The target here is a LEA-2 subgroup domain-containing protein from the bacterium Parvicella tangerina; the sequence shown may be just one domain of it. The binder is a nanobody, and both chains are numbered straight through from their first residue.

Target: MKTGVKIGTAVAGTGFSLGLFGLWFSNQIDYQPISIQVHTISATAINFKVVFSVENPTQFNVKVSKQFYEIFIAGHLVSKASAEQSFRVMKRGTSTLLVDLQIKFDDIKEKIPAFNGVDMMLLNDLQVTVSGKLSAKIGVLPVFPIPIRSYFTIGDLL

Starting nanobody: QVQLVESGGGLVQAGGSLRLSCVVSGSVSSFAPFGWYRQAPGKQRELVAAIIVEDLTSYVDSVKGRFTISKDNAKKTVYLQMNSLKPEDTADYFCNLYRRRGGILNVWGQGTQVTVSS

Backbone model:
Amino acid sequence: MKTGVKIGTAVAGTGFSLGLFGLWFSNQIDYQPISIQVHTISATAINFKVVFSVENPTQFNVKVSKQFYEIFIAGHLVSKASAEQSFRVMKRGTSTLLVDLQIKFDDIKEKIPAFNGVDMMLLNDLQVTVSGKLSAKIGVLPVFPIPIRSYFTIGDLL
Amino acid sequence: QVQLVESGGGLVQAGGSLRLSCVVSGSVSSFAPFGWYRQAPGKQRELVAAIIVEDLTSYVDSVKGRFTISKDNAKKTVYLQMNSLKPEDTADYFCNLYRRRGGILNVWGQGTQVTVSS
Repeated sequence: MKTGVKIGTAVAGTGFSLGLFGLWFSNQIDYQPISIQVHTISATAINFKVVFSVENPTQFNVKVSKQFYEIFIAGHLVSKASAEQSFRVMKRGTSTLLVDLQIKFDDIKEKIPAFNGVDMMLLNDLQVTVSGKLSAKIGVLPVFPIPIRSYFTIGDLL
Repeated sequence: QVQLVESGGGLVQAGGSLRLSCVVSGSVSSFAPFGWYRQAPGKQRELVAAIIVEDLTSYVDSVKGRFTISKDNAKKTVYLQMNSLKPEDTADYFCNLYRRRGGILNVWGQGTQVTVSS
């Protein structure tokens, strides 16, 4: 595998090739949201995890160093989160990523204008989107941020 | 097995007040979403008020400022305080629990009649 990287670098010979490799690599990483785990619900907030399976079909080991997340409810941004906990996805391997998230009830009320008057069954079906970017490296070489997403509903948390 | 039992309905004159209660039996999260619905004869059931937590409530426009939904988690009871009652509030009132987490649970009570005379 190191021989393949050296050969690729030598053949490319330009910054275009390194940039294209970083983009190509980021596009090879696959993910699947597996589950949602509710930790606590208080009078003010829901604390939960989204669990992702992250697959690396490439010949290169990758280390994720930073994670940034946005939570949307019915298309409205309600929360942001970040983490600097690193994890690795080995070549030809799969890793489980647990993402800790919070939604505050005040943010739901403030940021979703059509919340009032909605039937409770329809409220349970409001879409939640968790949109993430993973900052990753191969050795010391940073690659383009790897996007991950999960879709579920408010009812999946309550 | 979860059950909902409504009480507190009755006959009242316009301008009067009633407080409806919905007692929850069985094991249910204190943060499960509840709603009050009403159905007048010959009409479809409509949402009146909904609650997830004390600060996250929703009301149909026709009852805003007159009705208040609340929870008492210790008593496992959901309330609907109805003030300034009008004849058009006459209906059967139903409590509903709709929860999706851990499997869909959609439970209705048998209802309590509210009649508002002019």

The site is largely greasy. The target's helices supply F105, I108, M120, M121, L122 and L123, with V38 and I41 from strands and L158 from a loop. Acidic residues (D106, D119, D125, D156) are dotted around it, and some backbone is open to H-bonds. In the starting pose, CDR2 of the binder lay across the helices, while R100 and R101 in CDR3 reached toward D125 and the 155-158 stretch. The structures and the verdicts below are all computed; nobody measured any of this, so real binding is unknown. Each round was compared with the parent, meaning the best design up to that point.

### Round 1: I52->T / R101->Y

I52->T / R101->Y was predicted to weaken binding by a large margin, so the parent stayed. In the parent, I52 (CDR2) packed on the target's L123 and L158. R101 (CDR3) lay against V38, D156, L157 and L158 and H-bonded with the backbone of G155 and L157. The model found no reliable placement for the variant, so its new contacts are unknown. A likely factor is that T is smaller and more polar than I against greasy neighbors, but the two changes can't be separated.

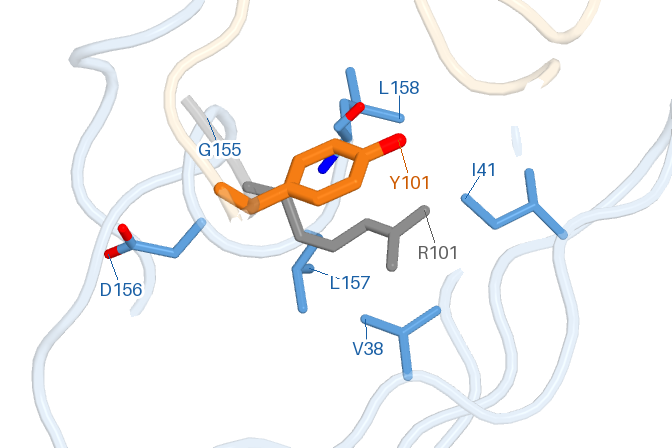
R101->Y laid onto the earlier pose, with the old side chain gray, the new one orange and target residues V38, I41, G155, D156, L157 and L158 blue. Each close-up shows one of several predicted models, with close polar atoms joined by dashes; only those that persist from model to model count as bonds in the text.

### Round 2: L56->K / R101->V

Per the model, binding after L56->K / R101->V moved sharply downward relative to the parent, which was kept. L56 (CDR2) had been packed among the target's F105, I108, K109 and F115, and R101 held the same contacts as before. Again no trustworthy pose came back. K probably suits that spot poorly, since it puts a positive charge among greasy side chains and near the target's own K109. V also can't replace the charge or side-chain H-bonding of R101.

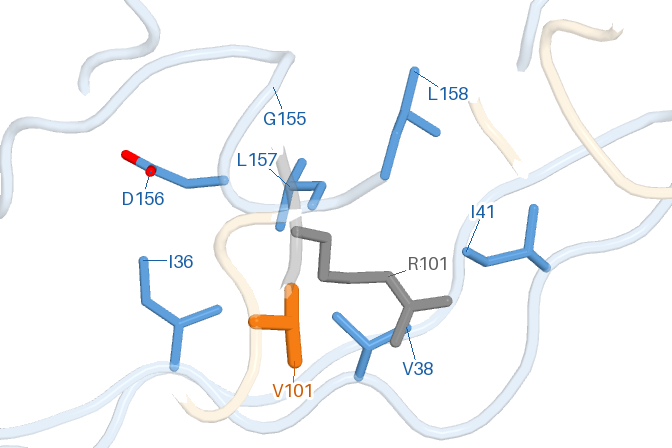
R101->V beside target residues I36, V38, I41, G155, D156, L157 and L158.

### Round 3: I52->Y / S58->Y

I'd call I52->Y / S58->Y a loser for binding the target, on the predictions, though a less drastic one than the first two. The parent carried on. I52 packed on L123 and L158, while the side chain of S58 (CDR2) H-bonded to the backbone of G117. The variant's pose was too uncertain to read. Y is much bulkier than either original residue, so crowding is a fair guess, without saying which position suffered.

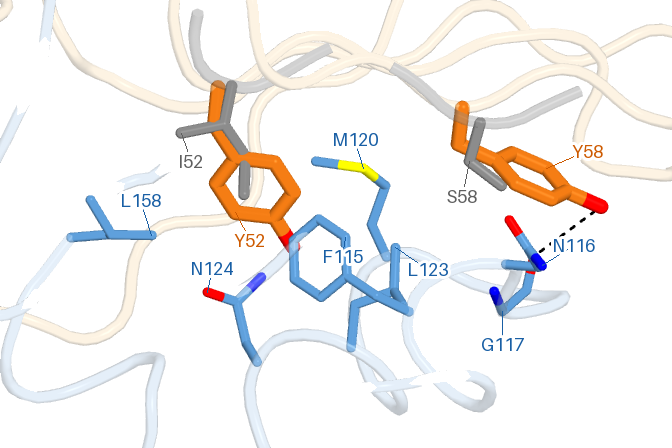
I52->Y and S58->Y near target residues F115, N116, G117, M120, L123, N124 and L158.

### Round 4: P33->N / I51->P / D55->S

Predicted engagement of the target by the P33->N / I51->P / D55->S variant waned severely, and none of the three changes was kept. P33 (CDR1) packed on M120, I51 (CDR2) only grazed that same methionine, and D55 (CDR2) sat near the target's D106, a like-charge pairing. Removing that repulsion with S didn't rescue the set. N is a polar swap beside a greasy methionine, and P can disturb a loop's backbone, but with no dependable pose the blame can't be shared out.

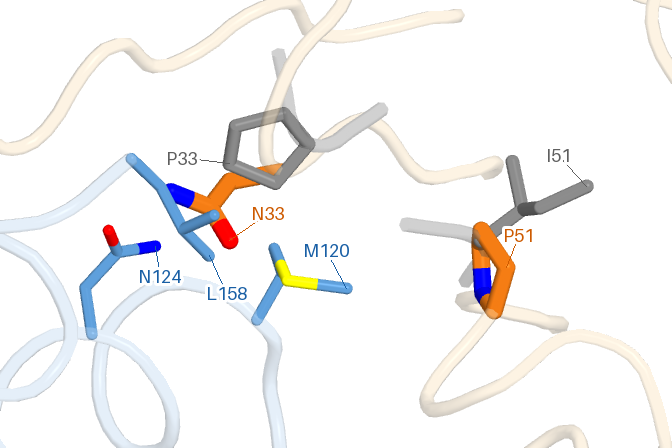
P33->N and I51->P laid onto the earlier pose, with target residues M120, N124 and L158.

### Round 5: S58->A / Y98->N

Introducing S58->A / Y98->N into the binder was predicted to lower its affinity for the target, and the parent stood. S58 had its side-chain H-bond to the backbone of G117, and Y98 (CDR3) packed on M121. A cannot make that side-chain H-bond, and N offers less greasy surface than Y. Either loss could explain the drop; the model gave no firm pose to decide between them.

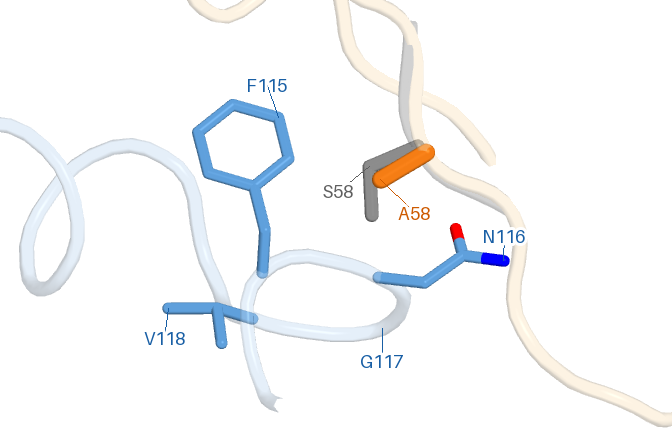
S58->A laid onto the earlier pose, with target residues F115, N116, G117 and V118.

### Round 6: Y59->F

The Y59->F variant was likely to bind the target about as well as the parent, according to the model. It was not carried forward. Y59 (CDR2) used its backbone to H-bond with N116, so its side-chain hydroxyl wasn't part of that contact. F59 only brushed N116 and V118, while S58 picked up a side-chain H-bond to the backbone of V118. That gain may have offset the loss.

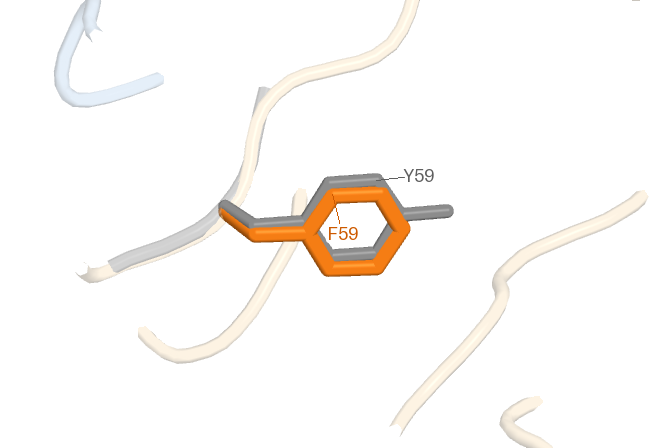
Y59->F with the old binder laid onto the new pose; no target residue is close enough to be drawn.

### Round 7: Y59->F / Y98->P / R100->S

Y59->F / Y98->P / R100->S was predicted to weaken binding, and the parent was retained. R100 (CDR3) had packed on N124 and G155, formed a salt bridge with D125 and H-bonded to T153. S is short and uncharged, so it can't keep that salt bridge. Y98->P also removed an aromatic ring from beside M121. Y59->F had looked harmless alone, which points toward the two CDR3 changes, but no clear pose was available to confirm it.

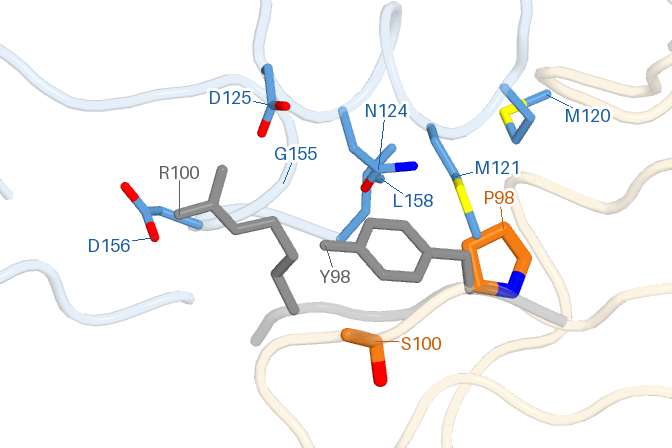
Y98->P and R100->S laid onto the earlier pose, with target residues M120, M121, N124, D125, G155, D156 and L158.

### Round 8: I51->W / I52->R / V53->L

Per the model, binding after I51->W / I52->R / V53->L moved steeply downward relative to the parent, so all three CDR2 changes were dropped. I51 barely met M120, I52 packed on L123 and L158, and V53 packed on F105. R at 52 would bring charge to a greasy contact, a plausible problem. W is also far larger than I. The pose was unreliable, and the changes were never separated.

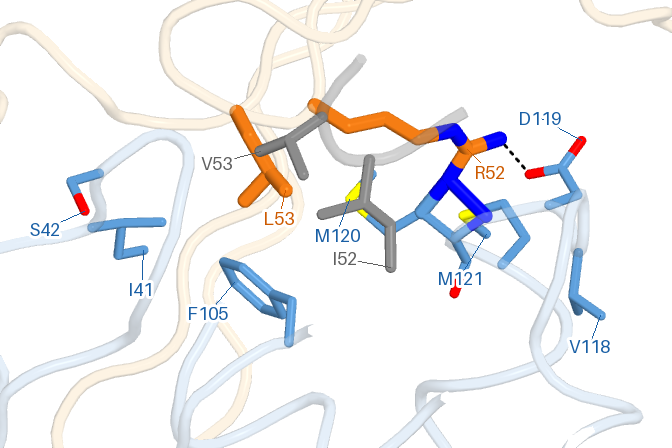
I52->R and V53->L near target residues I41, S42, F105, V118, D119, M120 and M121.

### Round 9: P33->I / I51->F / S58->G

I'd call P33->I / I51->F / S58->G a heavy loser for binding the target, as predicted, and the parent remained in place. P33 packed on M120, I51 lightly touched it, and S58 H-bonded to the backbone of G117. G has no side chain to make that last bond. P33->I kept a greasy residue, so polarity can't be the complaint there. No usable pose showed which change mattered most.

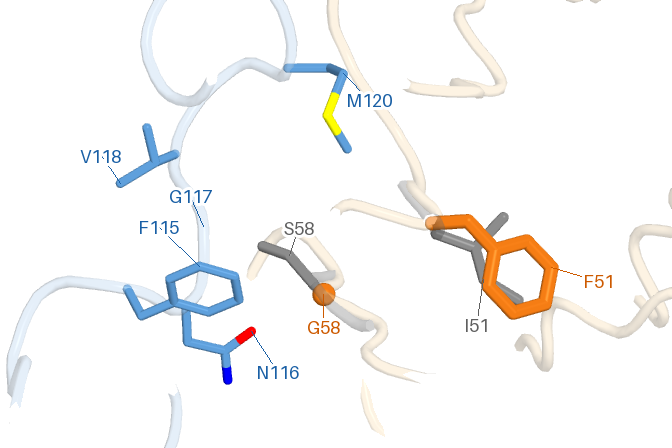
I51->F and S58->G laid onto the earlier pose, with target residues F115, N116, G117, V118 and M120.

### Round 10: L97->I

Predicted engagement of the target by the L97->I variant intensified, and it became the new parent. L97 sits at the start of CDR3 and had no steady contact with the target; neither did I97. The swap keeps the size and greasiness while changing the branching. Any benefit would have to be indirect, and the contacts don't explain it.

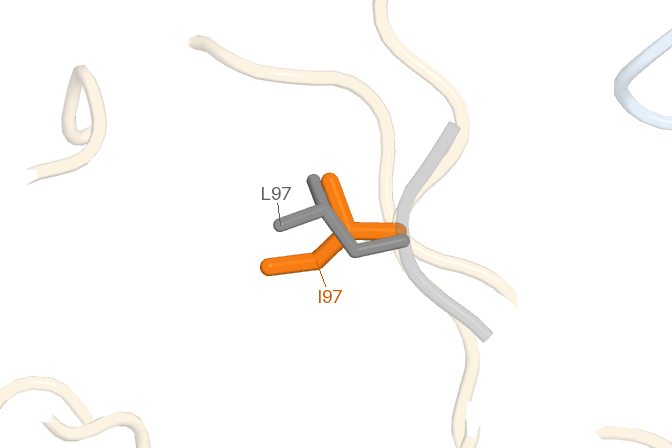
L97->I in the binder; no target residue is close enough to be drawn.

### Round 11: L56->F / R99->Q

Introducing L56->F / R99->Q into the binder was predicted to raise its affinity for the target, and both changes were carried forward. F56 kept L56's packing on F105, I108, K109 and F115 and added M120. R99 (CDR3) had packed on L158, whereas Q99 just skimmed N124. P33, L47 and A50 gained contact with M121, although P33 lost L158 and Y37 lost its contacts with D119 and M120. The broader greasy contact of F56 may have helped, but R99->Q came with it.

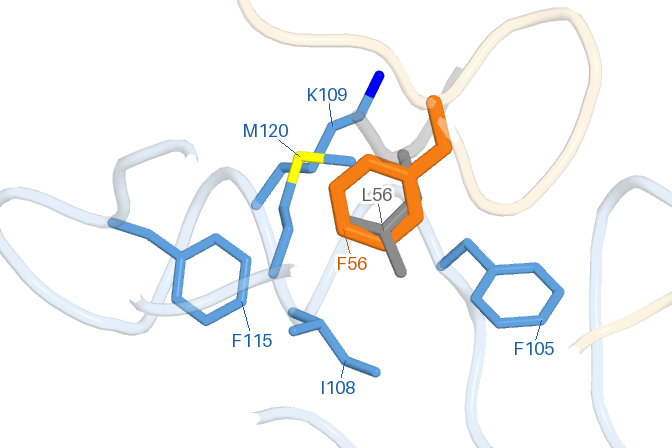
L56->F with target residues F105, I108, K109, F115 and M120.

### Round 12: I52->D

The I52->D variant was likely to bind the target far less avidly than the parent, which held its place. In this parent, I52 packed on M120 and L123. D puts a negative charge where the neighbors are greasy, the probable reason for the fall. The model couldn't place the variant with confidence, but this was a single change, so the predicted loss belongs to it.

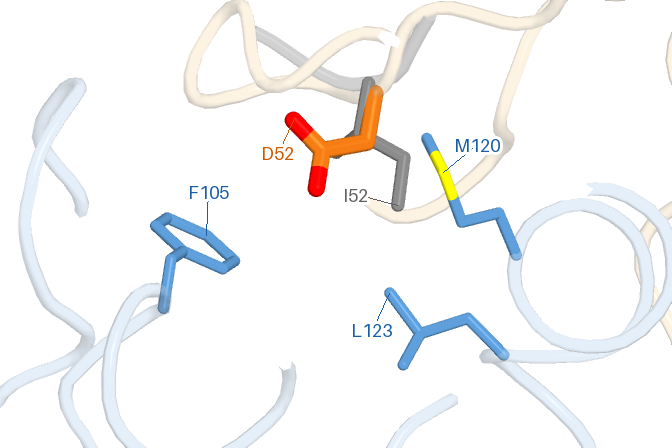
I52->D laid onto the earlier pose, with target residues F105, M120 and L123.

### Round 13: P33->A / D55->T / Y98->G

P33->A / D55->T / Y98->G was predicted to weaken binding, and the parent was kept. This time the contacts could be read. A33 held M121 but lost M120. T55 swapped a backbone H-bond to K109 for a side-chain one to the backbone of A43. Y98 had packed on L122 and D125 and H-bonded to N124 and D125; G98 scarcely reached M121. Losing the whole Y98 side chain is the most visible cost, though not an isolated one.

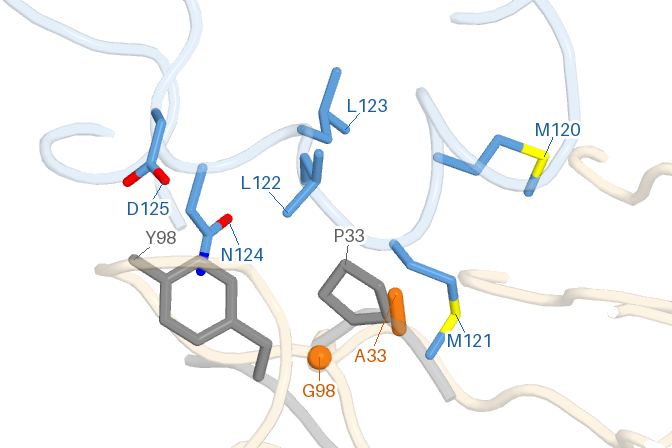
P33->A and Y98->G near target residues M120, M121, L122, L123, N124 and D125.

### Round 14: F31->N / Y98->K / R100->K

Per the model, binding after F31->N / Y98->K / R100->K moved upward relative to the parent, and the trio was carried forward. N31 (CDR1) kept I41 and exchanged S42 for L158. K98 packed on M121 and kept the backbone H-bond to N124, giving up D125. K100 traded R100's salt bridge with D125 for one with D156, and added G155 packing and an H-bond to T153. S29, P33 and I52 also gained contact with L158. The extra contacts around 153-158 plausibly helped, but credit belongs to the set.

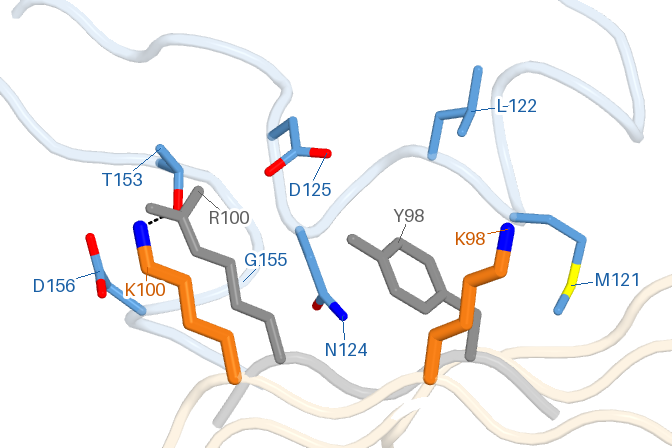
Y98->K and R100->K with target residues M121, L122, N124, D125, T153, G155 and D156.

### Round 15: F34->D

I'd call F34->D a clear loser for binding the target, with a large predicted drop, so the parent stayed. F34 (CDR1) hardly touched M121, so lost contact alone is a thin explanation. Putting a negative charge in place of a greasy ring beside a methionine is a likely problem, but no solid pose emerged to test that.

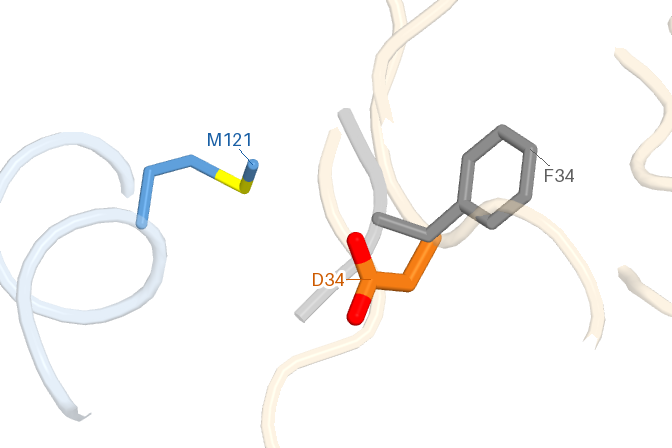
F34->D laid onto the earlier pose, with target residue M121.

### Round 16: V53->F

Predicted engagement of the target by the V53->F variant waned greatly, and the change was not kept. V53 had packed on A43 and F105; F53 held F105, gained L123 and lost A43. Elsewhere, S29 lost its H-bond to the backbone of L158, and P33 and I52 lost their packing there. The larger ring probably disturbed its neighbors' fit, costing more than it added.

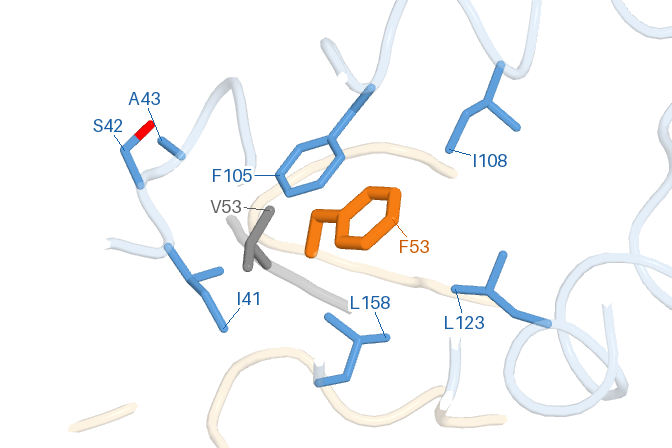
V53->F with target residues I41, S42, A43, F105, I108, L123 and L158.

### Where it ended up

The best design was the one from round 14, carrying L97->I, L56->F, R99->Q, F31->N, Y98->K and R100->K. It was predicted to bind far better than the starting nanobody, with moderate confidence in its interface.

Final nanobody: QVQLVESGGGLVQAGGSLRLSCVVSGSVSSNAPFGWYRQAPGKQRELVAAIIVEDFTSYVDSVKGRFTISKDNAKKTVYLQMNSLKPEDTADYFCNIKQKRGGILNVWGQGTQVTVSS

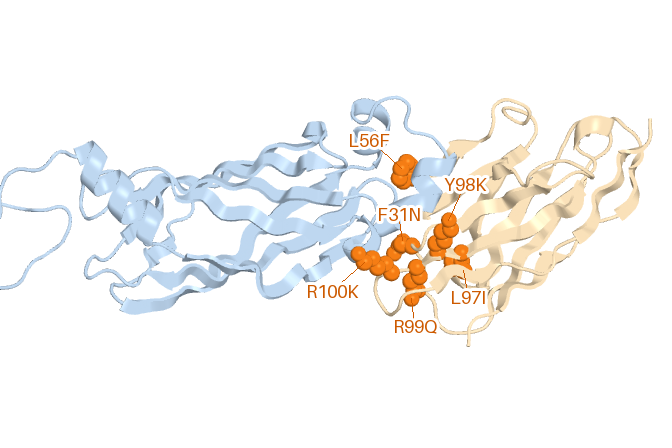
The whole final complex, with the target pale blue, the binder pale orange and the side chains that differ from the start shown as orange spheres.

### What this target wants from a binder

The predictions favor a greasy CDR2 over the helices. Position 52 wants I: D failed alone, and T, Y and R failed in company. Position 56 favors a large greasy side chain, with F in a winning pair and K in a losing one. Position 53 seems to want a compact V, since F lost alone and L lost in a set. S58 looks worth keeping for its H-bond to the target's backbone, as Y, A and G all appeared in losing sets.

In CDR3, keep R101, which spans V38 to L158; Y and V both sat in badly losing pairs. Position 100 favors a long positive side chain that can reach D125 or D156. K98 belonged to a winning set, while N, P and G at 98 did not. In CDR1, N31 is supported only as part of that same winning set, P33 was never improved on, and F34 should not become D.

Above all, avoid acidic residues against the methionine-rich helix, and avoid extra bulk where CDR2 already fits closely. L97->I is a reminder that a predicted gain can come without any visible contact to explain it.